# Editing a minibinder against a DUF2147 domain-containing protein

Target, a DUF2147 domain-containing protein: MKHLLLTILFLNFCTLLFSQSKADDIVGVWYSQVKEGNVQIFKTGEKYYGKLIYLKNAVDIDGKPILDVNNPDKEKRKMPLVGILLLKEITFDNQKNSWKGKLYDYDGQKGNTYDSYLTITKNGSLNIKGFWGISFFGLNRGLTLEKVDVE

Starting binder, 94 residues: MSEEEKEREKEEIEERKKEYREYMKEQARQLRELLKDDSISEELKEKSYKLVDIFQKNINKALNSEDFDEDKFFKELAKLIRLKYYILRILLEN

This is the structural model for those sequences.
């Protein structure tokens, strides 16, 4: 009885640890080929966030930094685009093996924020889809990103 | 490379080209919409409309080539994107 109970408690504890590690699969640096940019996804508290950390073409034709000009907050419109928070308040759905959160479409017509759905494909790609609108980021199938090996 | 691998790779390239085409079209559409703003000088509007037409022509040429020239596509796309953000900055500063 005592040994069986301890074994059951240990197995449950191990199962809990593995469940948490699956939610963290989204963490890391992800590259978008179409935008030629990197998004760093990280965990803060119990939620995940994504920051635009790099754009290959981060300057306009005058060589000045590309700004967050479509931001609904006028104070943020003069801030550089690199460094913005693209993904916010992402949570994991263990039953669907997927994530949900908010996506800021910085290069859309009006700088809208969409409810978003994220999955990792069998090939390890990150797919980000908005719940509303067919062509957010100008893409029908959502945004597809590839994992970047840091270092 | 097997015939199956060649066919799979071809399908992946075609899917990527669809995404690139959709993205380019949306960026060009947004830029043309911005150029309607009356605060932009007529000279800048005329030059910018011509540049957008040139950039889209070159992008489509890269997308439609038998051997997809991905480097040329991104080089021309970058010109379109840089022009869009230049116009956006001018509008912000006005």
């Amino acid at each position: 009885m005592k040994h069986l109970l301890l074994t059951i408690l240990f197995l449950n504890f191990c199962t809990l640890l593995f469940s948490q590690s699956k939610a963290d699969d989204i963490v890391g640096v992800w590259y978008s080929q179409v935008k030629e940019g990197n998004v760093q996804i990280f965990k803060t508290g119990e939620k995940y966030y994504g920051k635009l950390i790099y754009l290959k073409n981060a300057v306009d034709i005058d060589g000045k930094p590309i700004l967050d000009v479509n931001n609904p907050d006028k104070e943020k419109r003069k801030m550089p685009l690199v460094g913005i928070l693209l993904l916010k308040e992402i949570t994991f759905d263990n039953q669907k093996n997927s994530w949900k959160g908010k996506l800021y479409d910085y290069d859309g017509q009006k700088g809208n924020t969409y409810d978003s759905y994220l999955t990792i494909t069998k090939n390890g790609s990150l797919n980000i889809k908005g719940f509303w609108g067919i062509s957010f980021f100008g893409l029908n199938r959502g945004l597809t990103l590839e994992k970047v090996d840091v270092e | 490379m097997s015939e199956e691998e060649k066919e799979r790779e071809k399908e992946e390239i075609e899917e990527r080209k669809k995404e690139y085409r959709e993205y380019m079209k949306e960026q060009a559409r947004q830029l043309r919409e911005l150029l309607k703003d009356d605060s932009i000088s007529e000279e800048l509007k005329e030059k910018s409309y011509k540049l957008v037409d040139i950039f889209q022509k070159n992008i489509n040429k890269a997308l439609n080539s038998e051997d997809f020239d991905e480097d040329k596509f991104f080089k021309e796309l970058a010109k379109l994107i840089r022009l869009k953000y230049y116009i956006l900055r001018i509008l912000l500063e006005n």

The site consists mostly of target loops. Binder helix 1 runs past the target's Val34, Asp107 to Gln109, and Gly138 to Arg141. Helix 3 meets Gln33 to Glu36, the acidic Asp60 and Asp62, and the hydrophobic Ile61, Ile66 and Val69.

All structures and binding outcomes here are computational estimates, and none has been measured. Each design is made from, and compared with, the reference: the best design so far, initially the starting binder.

## Design 1: Q30E

In helix 1, Gln30 hydrogen-bonds to the backbone of target Asp107 and rests against Gly108. Binding after Q30E is predicted to be far weaker, and no reliable pose emerges. Glutamate cannot donate a hydrogen bond as the amide can, and its charge probably clashes with Asp107.

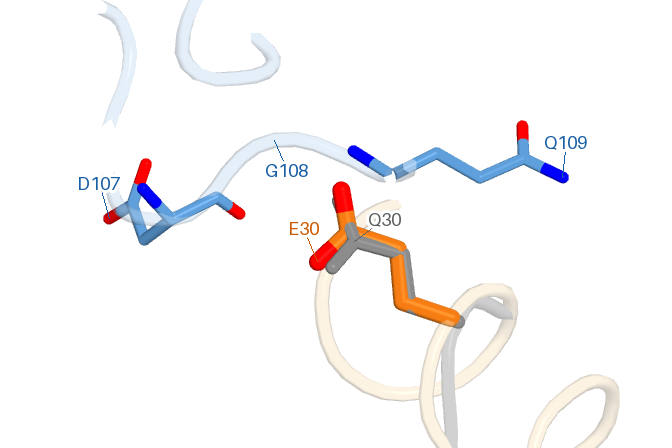
Q30E laid onto the reference pose near target Asp107, Gly108 and Gln109, with the old side chain gray, the new one orange and target residues blue. Dashes in these pictures mark polar contacts in a single prediction; some don't hold up in repeat predictions, and the text doesn't count them.

## Design 2: R16L/Y86L

Arg16 in helix 1 grazes target Gln33, while Tyr86 in helix 3 packs against Ile61 and Asp62. The pair is computed to underperform the reference badly, with no dependable pose. Losing the broad aromatic ring is a plausible cause, although neither edit is tested alone.

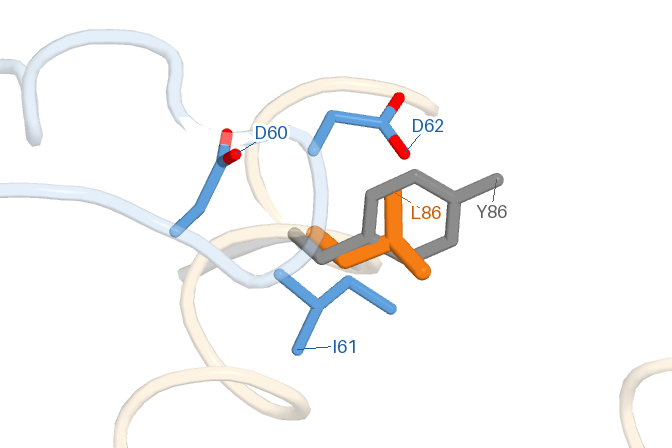
Y86L laid onto the reference pose beside target Asp60, Ile61 and Asp62.

## Design 3: Y23R

Tyr23 in helix 1 lies against target Val34 and Lys35 and hydrogen-bonds to Asp107. Predicted engagement by the Y23R variant is about the same. Arginine keeps the packing and bonds to the Val34 backbone instead, perhaps offsetting the like charge it brings near Lys35.

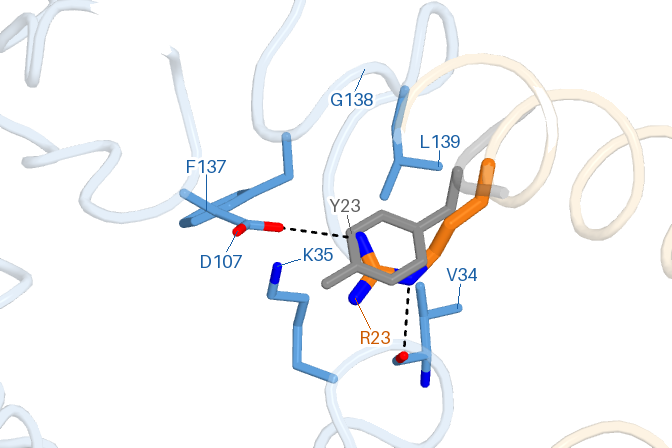
Y23R among target residues including Val34, Lys35 and Asp107.

## Design 4: R16P

Arg16, with its glancing contact to target Gln33, now changes alone. Modelled binding after R16P is essentially unchanged. Proline makes no lasting target contact and usually disturbs helices, so its tolerance suggests that this position contributes little here.

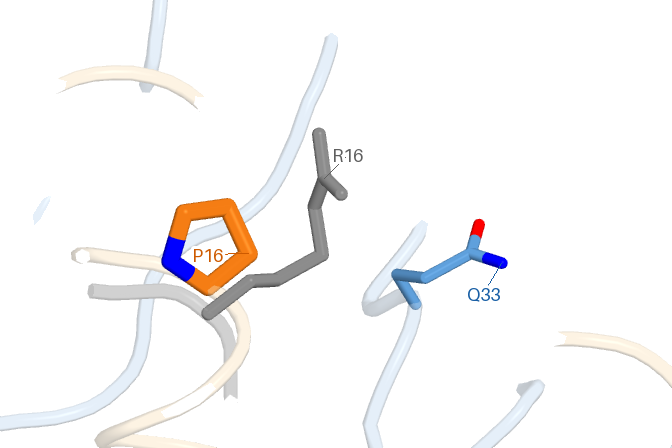
R16P near target Gln33.

## Design 5: E22L

Glu22 in helix 1 hydrogen-bonds to the backbone of target Asn140. E22L outperforms the reference in the prediction and is carried forward.

Leucine only brushes Gly138 and Asn140. Elsewhere, binder Tyr23 gains packing on Leu139 and Gln30 on Gln109, while Arg29 and Lys84 lose hydrogen bonds. An uncharged side chain may suit this loop, letting the helix settle differently.

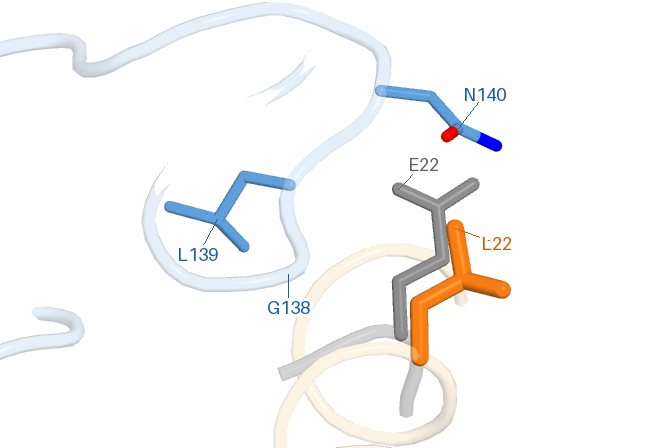
E22L beside target Gly138, Leu139 and Asn140.

## Design 6: Q30E/L83E

Gln30 bonds to the target's Asp107 backbone and packs on Gln109, while Leu83 in helix 3 touches Ile61. Expected engagement falls with Q30E/L83E. The binder adopts a different pose, in which Glu30 pairs with target Lys51 and Glu83 has no steady partner. A new salt bridge evidently need not compensate for leaving the original arrangement.

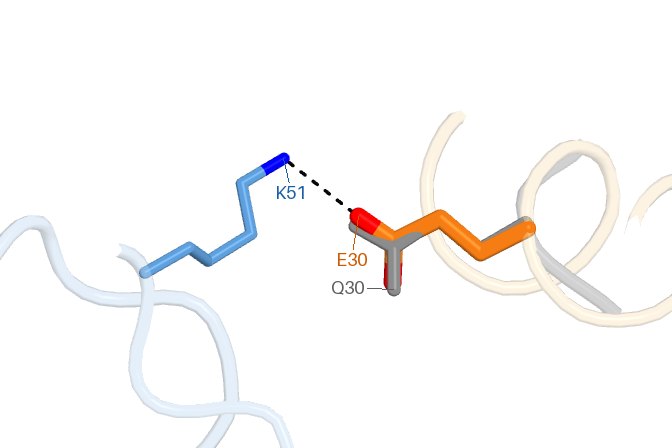
Q30E near target Lys51, with the old binder laid onto the new pose.

## Design 7: R16K/R89Y

Arg16 skims target Gln33. Arg89 in helix 3 forms a salt bridge with Asp60 and packs against Lys64 and Leu67. Binding after R16K/R89Y is predicted to be much weaker, without a credible pose. Since position 16 tolerated proline, the lost positive charge at 89 is the likelier cause, though it is not isolated.

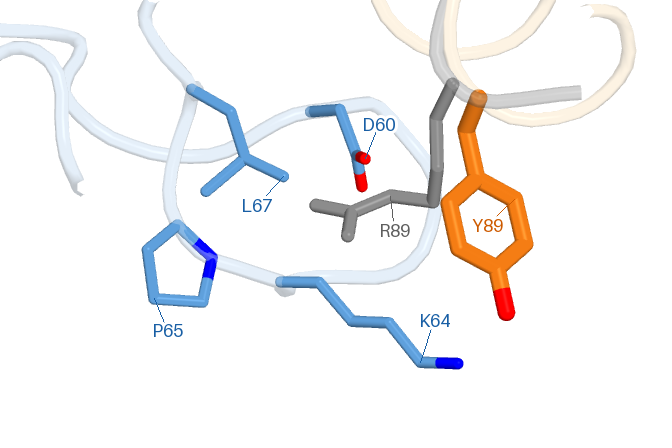
R89Y laid onto the reference pose near target Asp60, Lys64, Pro65 and Leu67.

## Design 8: Q27K

Gln27 in helix 1 makes only marginal contact with target Asp107. Q27K roughly matches the reference in the calculation. Lysine forms a salt bridge and a backbone hydrogen bond with Asp107, but also approaches the target's positive Lys35. Attraction and repulsion may cancel.

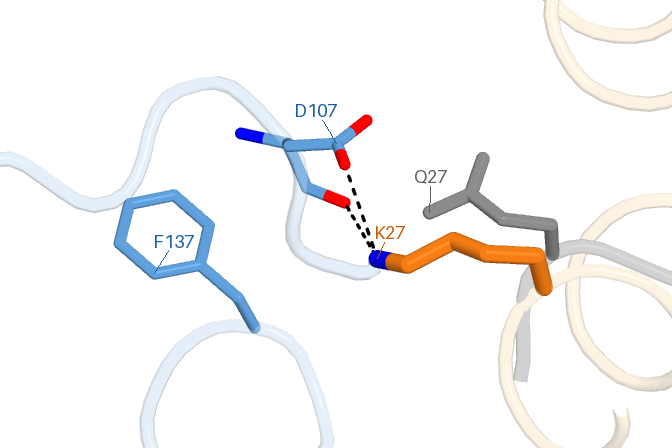
Q27K near target Asp107 and Phe137.

## Design 9: Q30E

Gln30, which contacts the target's Asp107 backbone and Gln109, is changed alone in the reference carrying Leu22. Modelled engagement drops sharply, and no convincing pose is found. This repeats the first result and supports the inference that an acid is poorly suited beside Asp107.

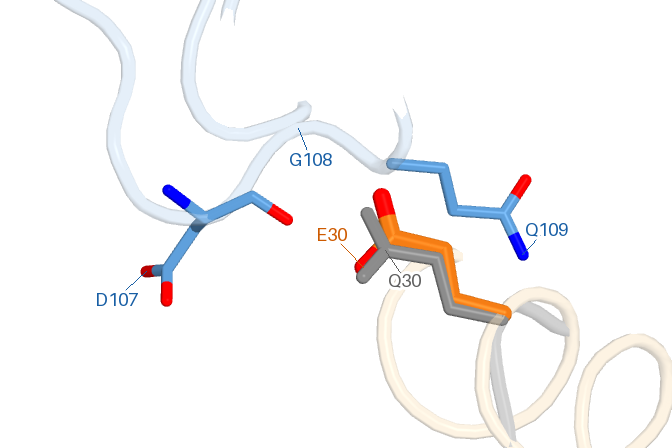
Q30E laid onto the reference pose beside target Asp107, Gly108 and Gln109.

## Design 10: L22K

Leu22 lightly touches target Gly138 and Asn140. Binding after L22K is expected to be far weaker, with no trustworthy pose. Such sparse contacts do not explain the loss, but leucine has now outdone both an acid and a base, suggesting that charge is unwelcome here.

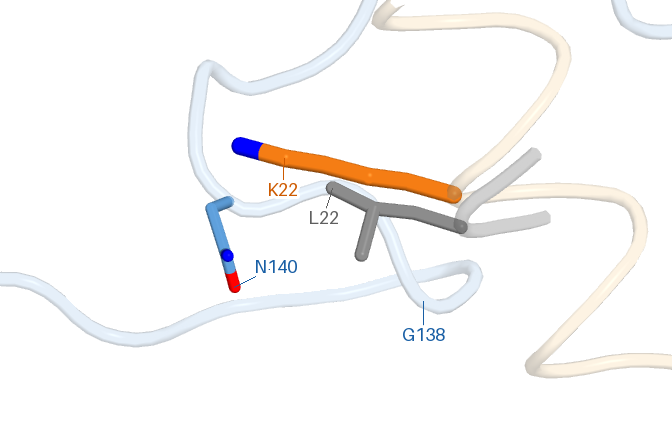
L22K near target Gly138 and Asn140.

## Design 11: Q30N

This edit shortens Gln30, the partner of the target's Asp107 backbone and Gln109, by one carbon. Q30N is computed to be about level with the reference. Asparagine preserves both interactions, so the neutral amide appears to matter more than its exact reach.

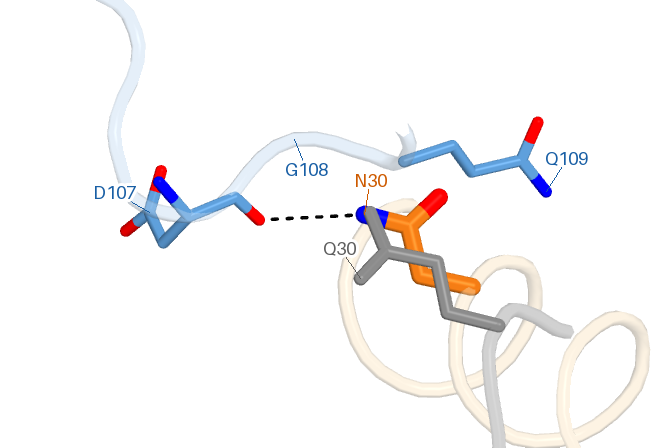
Q30N beside target Asp107, Gly108 and Gln109.

## Design 12: E26N/F74K

Glu26 in helix 1 rests on target Gly138. Phe74 in helix 3 packs against Gln33, Val34 and Glu36. Predicted engagement strengthens with E26N/F74K, which becomes the reference.

Asn26 keeps the Gly138 contact. Lys74 gives up Val34 but forms a salt bridge with Glu36 and bonds to the Gln33 backbone. A flexible cation plausibly suits this polar patch better than a phenyl ring, although removing the charge at 26 may also contribute.

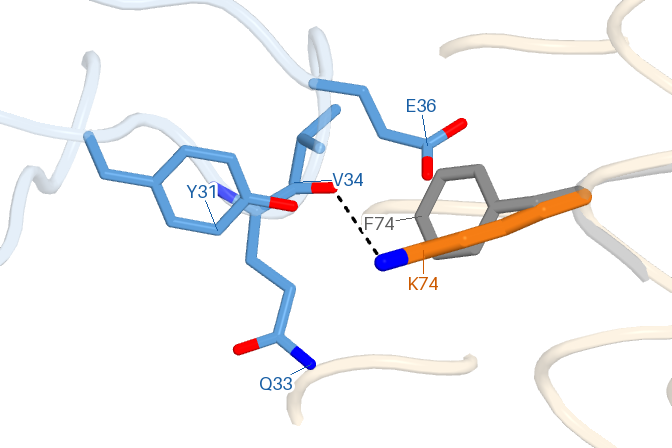
F74K among target Tyr31, Gln33, Val34 and Glu36.

## Design 13: E15Y

Glu15 in helix 1 forms a salt bridge with target Arg141. Computed binding after E15Y stays about the same. Tyrosine packs against that arginine, so either the ring substitutes for the charge pair or the contact matters little.

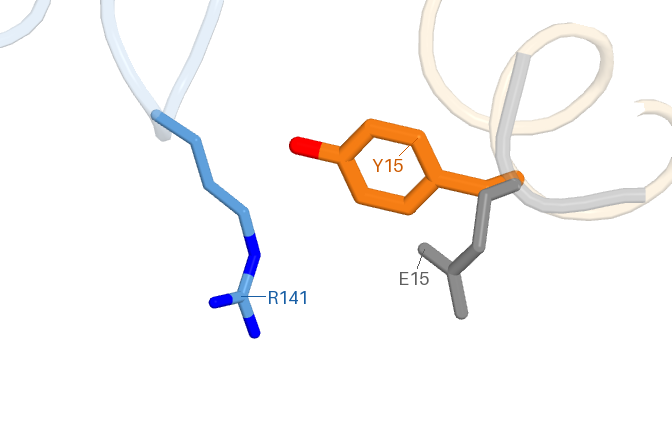
E15Y beside target Arg141.

## Design 14: L22T/E33R

Leu22 now packs on target Asn140, and binder Glu33, also in helix 1, just reaches Gln109. The pair approximately matches the reference in the prediction. Thr22 packs on Leu139 and Arg33 hydrogen-bonds to Gln109. Threonine fits a preference for neutral residues at 22, though the edits could mask each other.

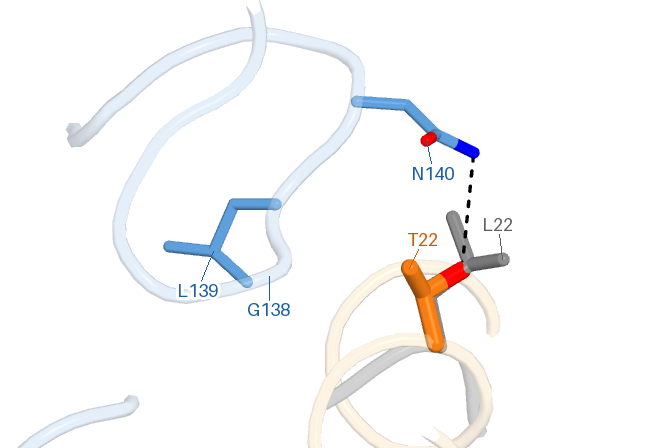
L22T beside target Gly138, Leu139 and Asn140.

## Design 15: L83E/L88Q

In helix 3, Leu83 contacts target Ile61 and Leu88 contacts Val69. Modelled engagement rises greatly with L83E/L88Q, and both edits are carried forward.

Glu83 and Gln88 keep the same partners, as their side-chain carbons can still pack. In helix 1, Arg16 gains contact with target Gln33 and Val34, and Glu19 with Val34, while Glu15 loses its salt bridge. Polar tips may suit partly exposed positions, but the local contacts do not explain so large a gain, and neither edit can be credited alone.

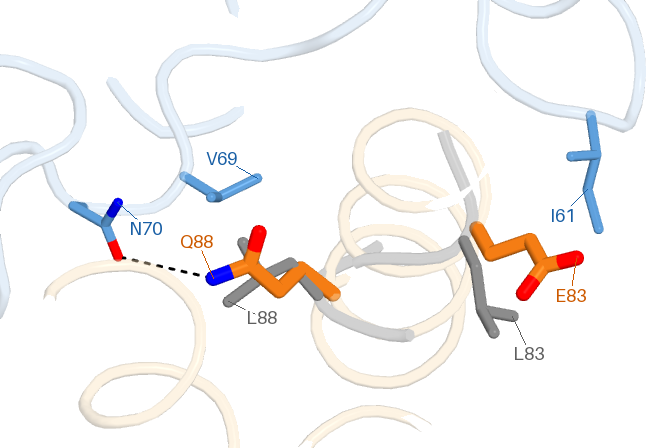
L88Q and L83E near target Ile61, Val69 and Asn70.

## Design 16: R82Y/Y86F

In helix 3, Arg82 packs on target Asn57 and Asp60 and bonds to the backbone of Val59 and Asp60. Tyr86 covers Asp60 to Asp62. Binding after R82Y/Y86F is predicted to be far weaker, and no pose is reliable. Removing arginine's charge and hydrogen-bond donors probably harms the fit to this acidic loop, though the lost hydroxyl at 86 may also matter.

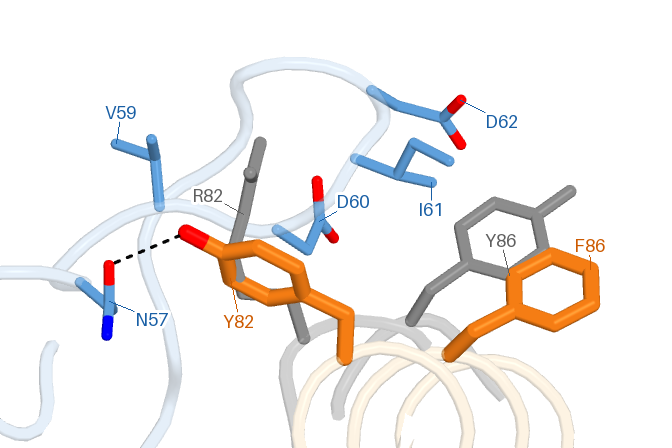
R82Y and Y86F near target Asn57 and Val59 to Asp62.

## Design 17: K74H

Lys74 packs against target Glu36 and forms a salt bridge with it. K74H is computed to underperform the reference, which keeps its lysine. Histidine hydrogen-bonds to Glu36 and the Gln33 backbone and touches Val34, but the salt bridge disappears. Because histidine is mostly neutral, the result suggests that charge is valuable here.

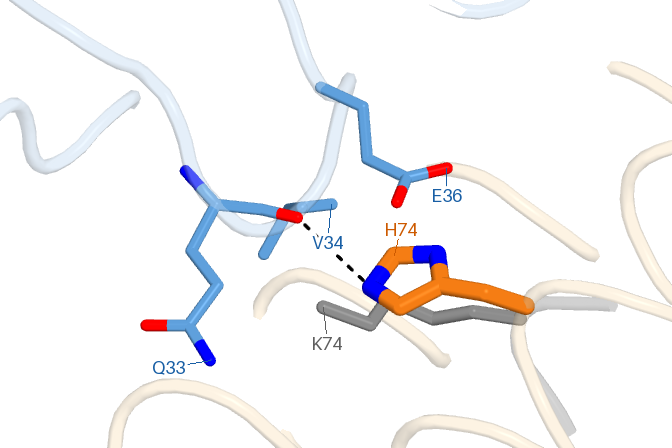
K74H beside target Gln33, Val34 and Glu36.

## Design 18: Q88I/L92Q

Gln88 touches target Val69, and Leu92, further along helix 3, packs against Arg77 and Lys78. Expected engagement declines with Q88I/L92Q. Ile88 retains Val69, whereas Gln92 leaves Arg77 and Lys78 and only grazes Val69. Lost packing at 92 and the return of a hydrophobic residue at 88 are both possible causes.

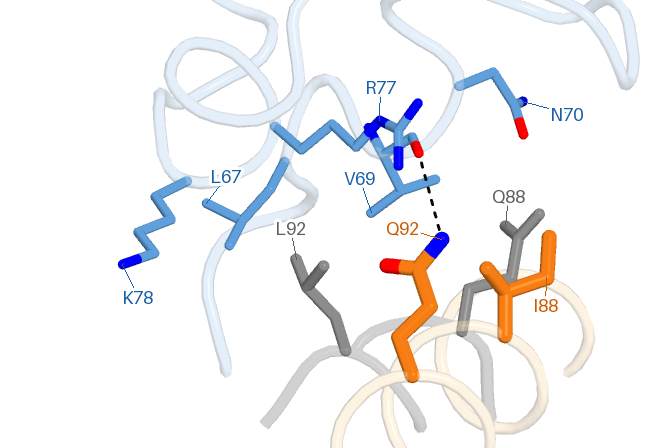
L92Q and Q88I near target Leu67, Val69, Asn70, Arg77 and Lys78.

## The best design: E22L/E26N/F74K/L83E/L88Q

Design 15 is the best overall. It is predicted to bind far better than the starting binder, and its interface is modelled with confidence.

Final sequence: MSEEEKEREKEEIEERKKEYRLYMKNQARQLRELLKDDSISEELKEKSYKLVDIFQKNINKALNSEDFDEDKFKKELAKLIREKYYIQRILLEN

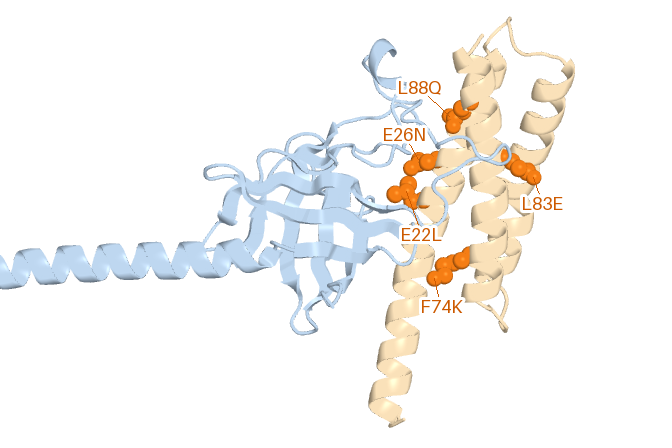
The final complex, with the target pale blue, the binder pale orange and side chains that differ from the start as orange spheres.

## What the target wants

On helix 1, the predictions favor a neutral amide at position 30, against the target's Asp107 to Gln109 loop, and an uncharged residue at 22. Binder Arg16, Glu19, Tyr20 and Tyr23 pack around target Val34 and Lys35, although positions 15, 16, 23 and 27 each tolerated a substitution in earlier references.

On helix 3, they favor lysine at 74, opposite target Glu36, and retaining Arg82, Tyr86 and Arg89 along the Asp60 to Asp62 loop. Tyr85, never edited, covers target Ile66 and Val69, and Leu92 lies against Arg77 and Lys78. Polar Glu83 and Gln88 are favored together, as is Asn26 with Lys74. Apart from position 74, the evidence on this helix comes from paired edits, so individual roles are less certain.

The changes to avoid, by these predictions, are an acid at 30, a charge at 22, histidine in place of Lys74, and combinations that remove Arg82, Tyr86, Arg89 or Leu92. An added salt bridge is not enough by itself: its value appears to depend on neighboring charges and on keeping the pose.